A nanobody against a cupin domain-containing protein

The target was a cupin domain-containing protein from Actinomycetes, possibly a single domain of it, with this sequence: MELTKTTNAEFRFGEFGPGYVMRGPLTDFGVVQLRPGDDASNHYHANIEETFVVIEGQATVWIDCQQSHDLNVGDIVRCDPGEMHYFVNNSDVVFRAVFVKAPYDPADGVQVPWTPGDPIPTDAISTAKGAAA

The binder was a nanobody that started as: QVQLVETGGGLVQAGGSLRLSCVASGGITSFDAMGWFRQAPGKERDFVAGIDGGDSITYYQDSVKGRFTISRDNAKNTVYLQMNSLKPEDTAVYYCKAVRGPNMGSDDDDDVWGRGTLVTVSS

Predicted structure:
């Protein structure tokens, strides 16, 4: 049995980014924190399903560089394998979400540079869907 | 022992671009994060950009946001720093860093540094 708190997260970049709190053997658990103006760069996982539970603040998630969703406390969003996701905190308050990755695979991340306003990377999206199939 | 080797430095005029590469001889997937630091003459080594190992989240020092892009290619065991719109103030030795731990800015014995590559931006 392992017990911890979301407040024990040590964020990768000091005051923002991912802070992993329970790693493996089957899942990877953490907290992501974004300050006003921070973003989480666009990426997908070939094998990982990643679920976010919003516990503080607001952010916008972009799925496959095309559809956006505004997230608020209590919202739960699951990104399937091959789905690109990009988060941005355009609000005036800190955003926090619990993330759960399954299965545990700390190397399963593929960066696809994109931000809102960029052309839709259709070939990269197709590649991501093929990798997950 | 993992070694980090930076390449791509050189002399460039203001407004120009350079792409730095950092190749990890033992692979990059064993690190929790990788990134770039720089040290100008007579100054302390400053953080420039970082990339998380798991979900590829990136972070940039404010002075380089919008001009520099960090990326990685796991198949080539390489982390890149694309530097656009270069200014004379960007002149420094650029160091690659890899960490096994929660915080990129920590000073841990398991952290690995490259030997650096010089970037000179002339006005």
């Amino acid at each position: 049995m392992e017990l911890t708190k979301t407040t024990n997260a040590e964020f990768r970049f000091g005051e923002f980014g991912p802070g992993y709190v329970m790693r493996g053997p089957l899942t990877d658990f953490g907290v992501v924190q974004l300050r006003p103006g921070d973003d989480a760069s666009n990426h997908y996982h070939a094998n990982i399903e990643e679920t976010f539970v919003v516990i503080e603040g607001q952010a916008t998630v972009w799925i496959d560089c095309q559809q956006s969703h505004d997230l608020n406390v209590g919202d739960i969003v699951r990104c399937d394998p091959g789905e690109m996701h990009y988060f941005v905190n355009n609000s005036d308050v800190v955003f926090r979400a619990v993330f759960v990755k399954a299965p545990y695979d700390p190397a399963d991340g593929v960066q696809v540079p994109w931000t809102p306003g960029d052309p839709i990377p259709t070939d990269a999206i197709s590649t991501a869907k093929g990798a997950a199939a | 022992q993992v070694q980090l080797v930076e390449t791509g430095g050189g002399l460039v005029q203001a407004g120009g671009s350079l792409r730095l590469s950092c190749v990890a001889s033992g692979g990059i997937t064993s690190f929790d994060a990788m990134g770039w630091f720089r040290q100008a003459p007579g100054k302390e080594r400053d953080f420039v950009a970082g990339i998380d190992g798991g979900d590829s989240i990136t972070y940039y020092q404010d002075s380089v946001k919008g001009r520099f892009t960090i990326s990685r290619d796991n198949a080539k065991n390489t982390v890149y720093l694309q530097m656009n719109s270069l200014k004379p103030e960007d002149t420094a030795v650029y160091y690659c860093k890899a960490v096994r731990g929660p915080n990129m800015g920590s000073d841990d014995d398991d952290d690995v540094w490259g030997r650096g590559t010089l970037v000179t931006v002339s006005s």

Both chains are numbered sequentially, with no antibody numbering scheme. Nothing here was measured; every structure and outcome was computed.

The site combined target loop residues, including Arg12, Phe13 and Phe16, with strand residues such as Arg23, His43, His45, Lys101 and Gln111. The starting nanobody met it mostly through CDR2, while CDR1 reached both of those arginines and CDR3 ran alongside target Glu10 to Phe13. Each step made one or more replacements in the best design so far, the incumbent.

With G50S, we saw looser predicted binding. Gly50 in CDR2 had only grazed target Phe13, and the serine variant could not be placed reliably, so its contacts were unknown.

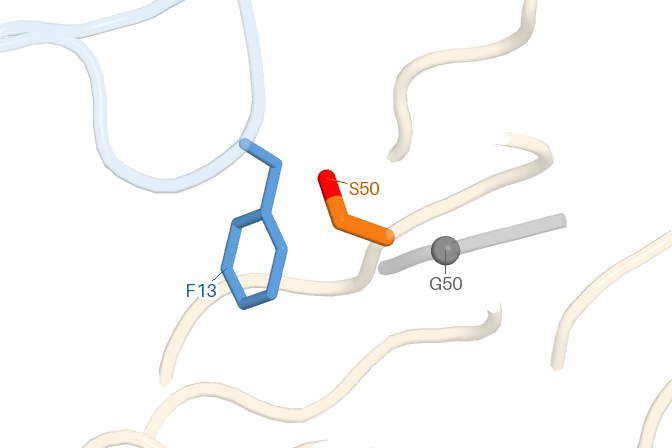
G50S beside target Phe13, with the old side chain gray, the new one orange and target residues blue. These views use one predicted model apiece and draw its polar contacts as dashes; the text follows the consensus of the predictions, so the two can differ.

I57V impaired modelled binding. Ile57 in CDR2 had rested against target Ala40, and with valine no dependable complex emerged. Being a carbon shorter, valine may have filled that space less well.

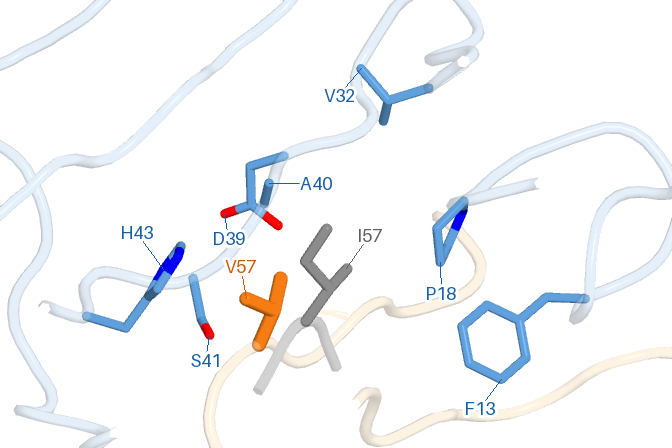
I57V near target Pro18, Ala40 and His43.

Checked computationally, D55A looked like a downgrade. Asp55 in CDR2 had lain against target His45 and formed a salt bridge with Lys101, although close to the target's acidic Glu50. Alanine gave no settled binding mode, suggesting that the aspartate's contacts outweighed any repulsion.

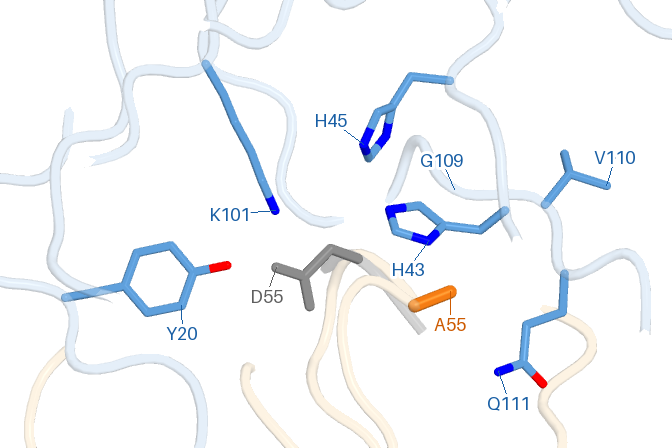
D55A with target His43, His45 and Lys101.

The G54A variant was predicted to associate less readily than the incumbent. Gly54 in CDR2 had brushed target Tyr20, Lys101, Pro106 and their neighbours. The variant's placement was uncertain, but even a methyl group may have crowded this spot.

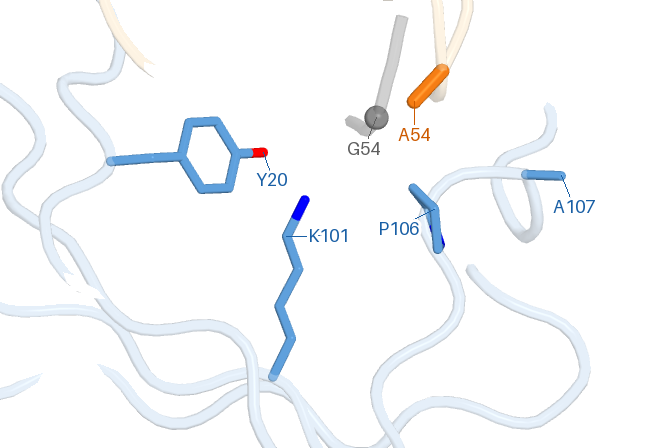
G54A among target Tyr20, Lys101, Pro106 and Ala107.

The G50R change hurt predicted binding. A long, charged side chain replaced the glycine beside target Phe13, and no convincing arrangement resulted. Since serine had also lost, I suspected that the position had little room for a side chain.

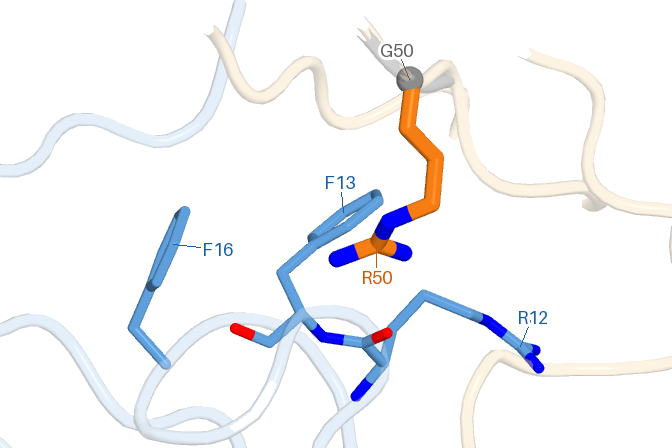
G50R overlaid on the earlier design's pose, near target Arg12, Phe13 and Phe16.

Introducing G54L loosened computed binding. Leucine, like alanine, left the complex poorly defined. The glycine's light contacts around target Tyr20 and Pro106 may have reflected a close fit, or a backbone shape that other residues adopt less easily.

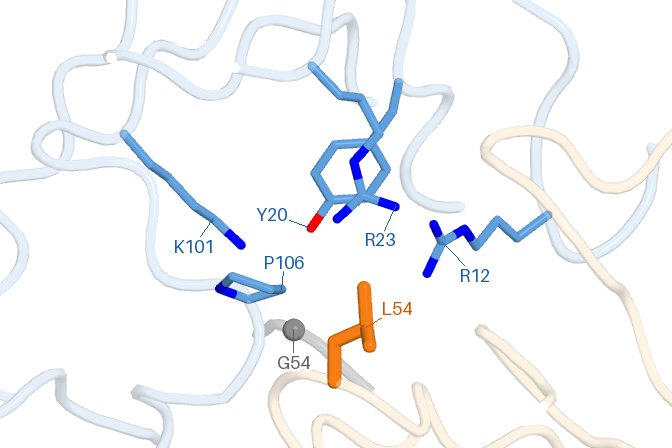
G54L with target Tyr20, Arg23 and Pro106.

S56N+I57V+Y59W+N103E impaired predicted binding. In the incumbent, Ser56 had leaned on target Gln111, Ile57 on Ala40, and Tyr59 on Phe13 and Phe16, while Asn103 in CDR3 skimmed the target's Arg12 loop. No new contacts could be trusted. I57V had already lost alone, and the other replacements could not be judged separately.

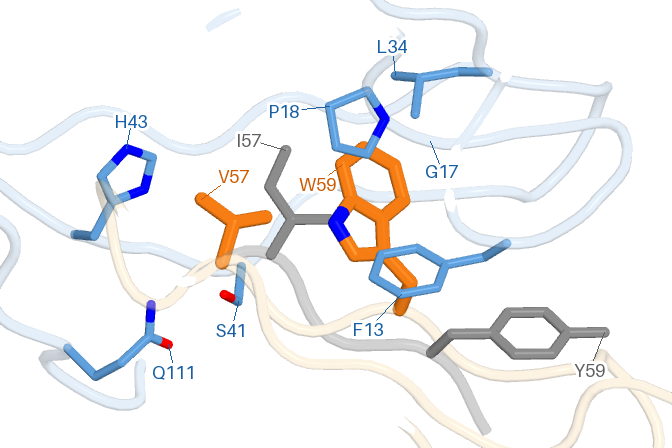
Y59W and I57V near target Phe13, Pro18 and His43.

In the calculation, P102G looked like a large upgrade, and it became the incumbent. Pro102 in CDR3 had packed against target Glu10 and hydrogen-bonded through its backbone to Arg12; glycine kept only the bond. Binder Gly101 lost its own backbone bond to that arginine, but Asn103 gained a hydrogen bond to the backbone of target Phe11, and binder Ile51 and Ile57 settled against target Gln111 and Phe16, respectively. Removing the proline ring plausibly let both CDR3 and CDR2 seat better.

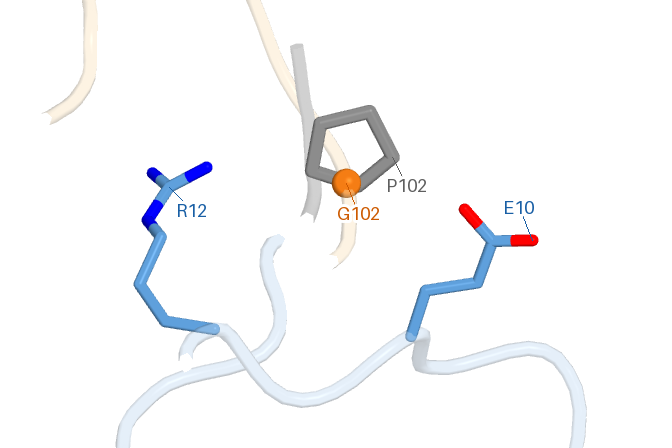
P102G beside target Glu10 and Arg12.

The G50M+S56K+I57V+G101R variant was expected to associate far less readily than the new incumbent. Binder Ser56 had hydrogen-bonded to the backbone of target Gly109, and Ile57 had nestled among target Phe16, Ala40 and His43, whereas both glycines made only glancing contact. The variant found no reliable position. Added positive charge may have suited this basic site poorly, though two already sensitive positions changed too.

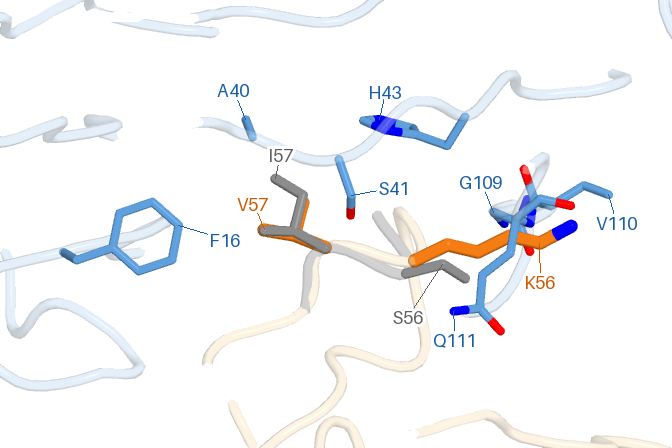
I57V and S56K overlaid on the earlier design's pose, with target Phe16, Ala40, Gly109 and Gln111.

The I51N+D52L+G101E+N103D change hurt predicted binding badly, leaving no trustworthy complex. It removed the charge with which binder Asp52 had paired with target Arg12, and the hydrophobic Ile51 that lay on target Gln111. It also altered binder Asn103, the partner of target Phe11. Any of these could have contributed.

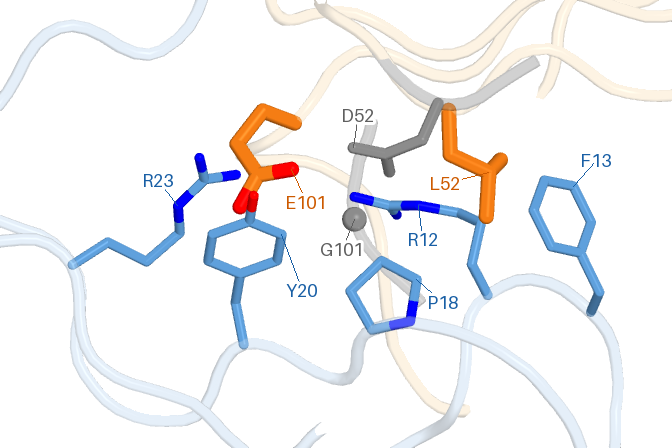
D52L and G101E overlaid on the earlier design's pose, near target Arg12, Pro18 and Arg23.

With D55G+I57H+Y59K+G102L, modelled binding became far looser. The binder gave up the aspartate paired with target Lys101, the isoleucine against Phe16, and the tyrosine that covered Phe13 and hydrogen-bonded to Arg35, along with its own flexible Gly102. The resulting model was too uncertain to show which loss mattered.

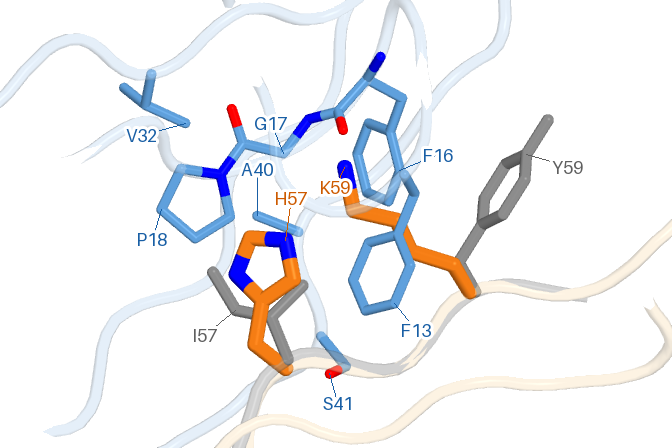
I57H and Y59K overlaid on the earlier design's pose, with target Phe13, Phe16 and Ala40.

I51T+D52Q+S56N+Y59W greatly impaired computed binding, and the nanobody had no clear placement. Glutamine could not reproduce the salt bridge to target Arg12, and tryptophan lacked the tyrosine hydroxyl suited to target Arg35. Binder Ile51 and Ser56, both against target Gln111, changed as well, so the cause remained open.

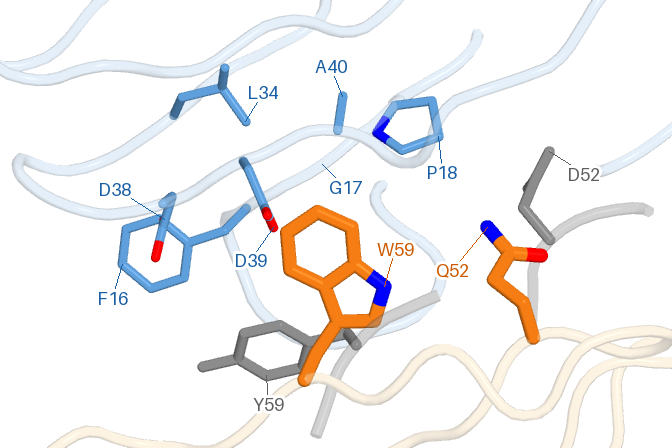
Y59W and D52Q with target Phe16, Pro18 and Leu34.

Modelled alone, G102K looked like a severe downgrade. Lysine kept the backbone bond to target Arg12, and binder Asp55 and Lys65 gained hydrogen bonds to target Tyr20 and the Gly37 backbone, respectively. However, binder Thr29 left target Ala107, Ile57 left Phe16, and Asn103 lost its bond to Phe11. Those last two contacts had arrived with glycine, so lysine may have undone part of that seating.

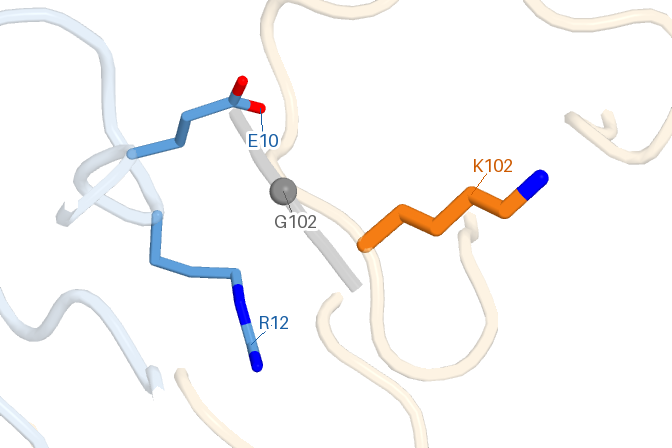
G102K beside target Glu10 and Arg12.

The I57F variant was predicted to associate less readily than the incumbent. The ring kept target Phe16 and Ala40, left His43, and reached Gly17, Pro18 and Val32. Binder Asp32 also gained a salt bridge to target Arg12. Yet hydrogen bonds vanished between binder Gly54 and Ser56 and target Gly109, and between binder Thr58 and target Ser41. The extra bulk seemed to buy packing at the expense of CDR2 alignment.

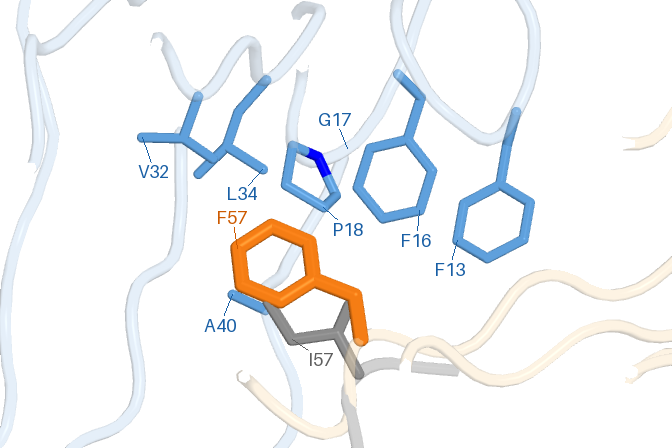
I57F among target Phe16, Gly17, Pro18, Val32 and Ala40.

The G53T+G102K+M104F+G105Y change helped predicted binding, and all four replacements were carried forward. Binder Thr53 packed against target Ala107, which glycine had hardly reached, and Tyr105 lay on target Phe13 and Gly14, where glycine had made no lasting contact. Binder Phe104, like methionine before it, met target Phe13, and both it and Lys102 kept their backbone bonds to target Arg12. Hydrogen bonds from binder Gly54 to target Pro106 and from Asn103 to target Phe11 were lost. The new packing may have offset a lysine that fared badly alone, but no single replacement could be credited.

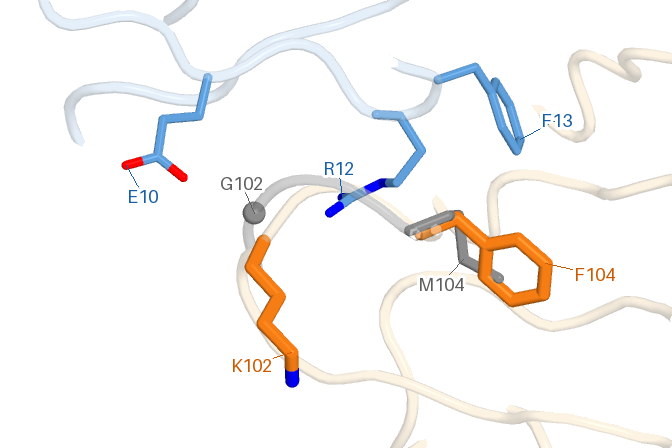
M104F and G102K with target Glu10, Arg12 and Phe13.

Introducing G54D+D55S+I57P+N103S gave far looser predicted binding. Binder Asp54 gained a salt bridge to target Arg23 but lost glycine's backbone bond to Gly109. Binder Ser55 held the backbone bond to target His43 without aspartate's links to His45 and Lys101. Proline retained only target His43 of isoleucine's partners, and binder Ser103 scarcely reached target Arg12, where asparagine had packed. New contacts elsewhere, such as binder Phe47 on target Phe13, apparently could not compensate.

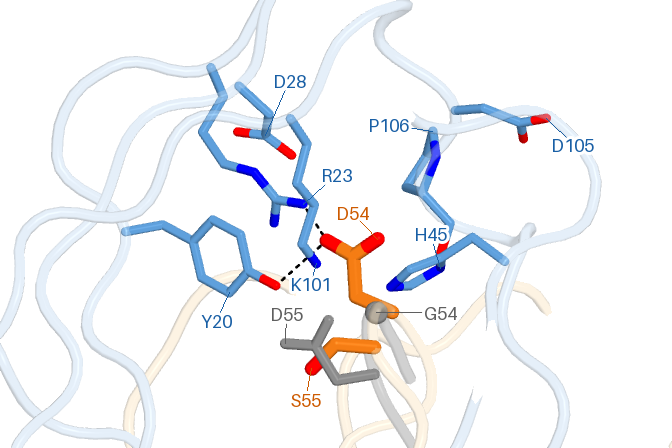
G54D and D55S near target Arg23, His45, Lys101 and Pro106.

D52K severely impaired modelled binding. Binder Asp52 had rested on target Pro18 and paired with Arg12, and lysine yielded no credible complex. Reversing the charge probably turned attraction into repulsion.

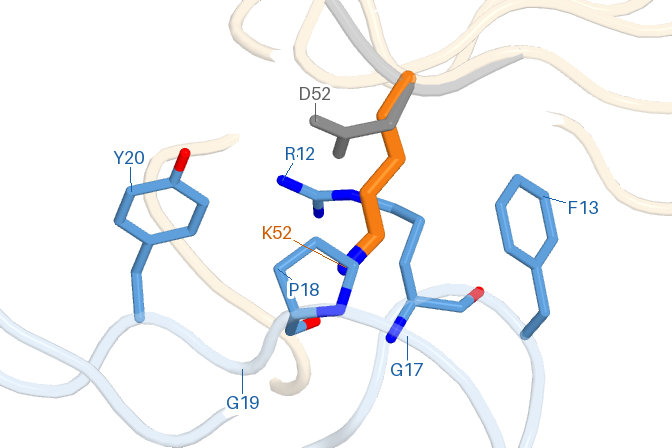
D52K overlaid on the earlier design's pose, with target Arg12, Pro18 and Tyr20.

Checked computationally, F104D looked like a large downgrade. Binder Phe104 had covered target Phe13 while pairing backbone to backbone with Arg12. The variant could not be positioned with confidence, presumably because a small, charged side chain made a poor partner for an aromatic ring.

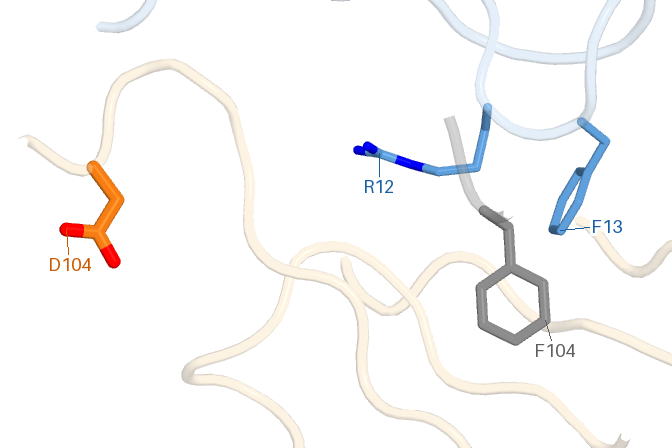
F104D overlaid on the earlier design's pose, beside target Arg12 and Phe13.

The best design therefore carried G53T+P102K+M104F+G105Y relative to the start. It was predicted to bind far better, with a confidently modelled interface, and its sequence was: QVQLVETGGGLVQAGGSLRLSCVASGGITSFDAMGWFRQAPGKERDFVAGIDTGDSITYYQDSVKGRFTISRDNAKNTVYLQMNSLKPEDTAVYYCKAVRGKNFYSDDDDDVWGRGTLVTVSS

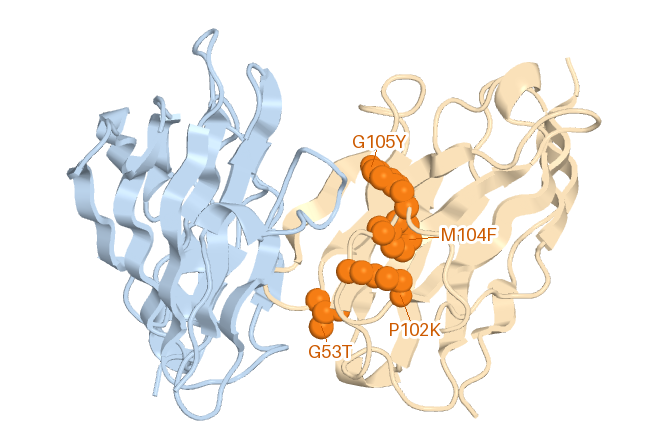
The whole final complex, with the target pale blue, the binder pale orange and side chains that differ from the start as orange spheres.

For this target, the predictions favored a CDR2 with aspartates at 52 and 55, facing target Arg12 and Lys101, and glycines at 50 and 54. At binder position 57 they preferred isoleucine to both the smaller valine and the larger phenylalanine. Binder Ile51, Ser56 and Tyr59 supplied packing or hydrogen bonds, though none was tested alone. In CDR3 they favored backbone bonds to target Arg12 and hydrophobic cover for Phe13, best achieved with binder Phe104 and Tyr105 in a set that included Thr53 in CDR2. Binder position 102 depended on context: glycine was favored alone, and lysine displaced it only within that set. The changes to avoid, on these predictions, were side chains at 50 or 54, loss or reversal of either aspartate's charge, an acid against target Phe13, and extra bulk that cost CDR2 its hydrogen bonds.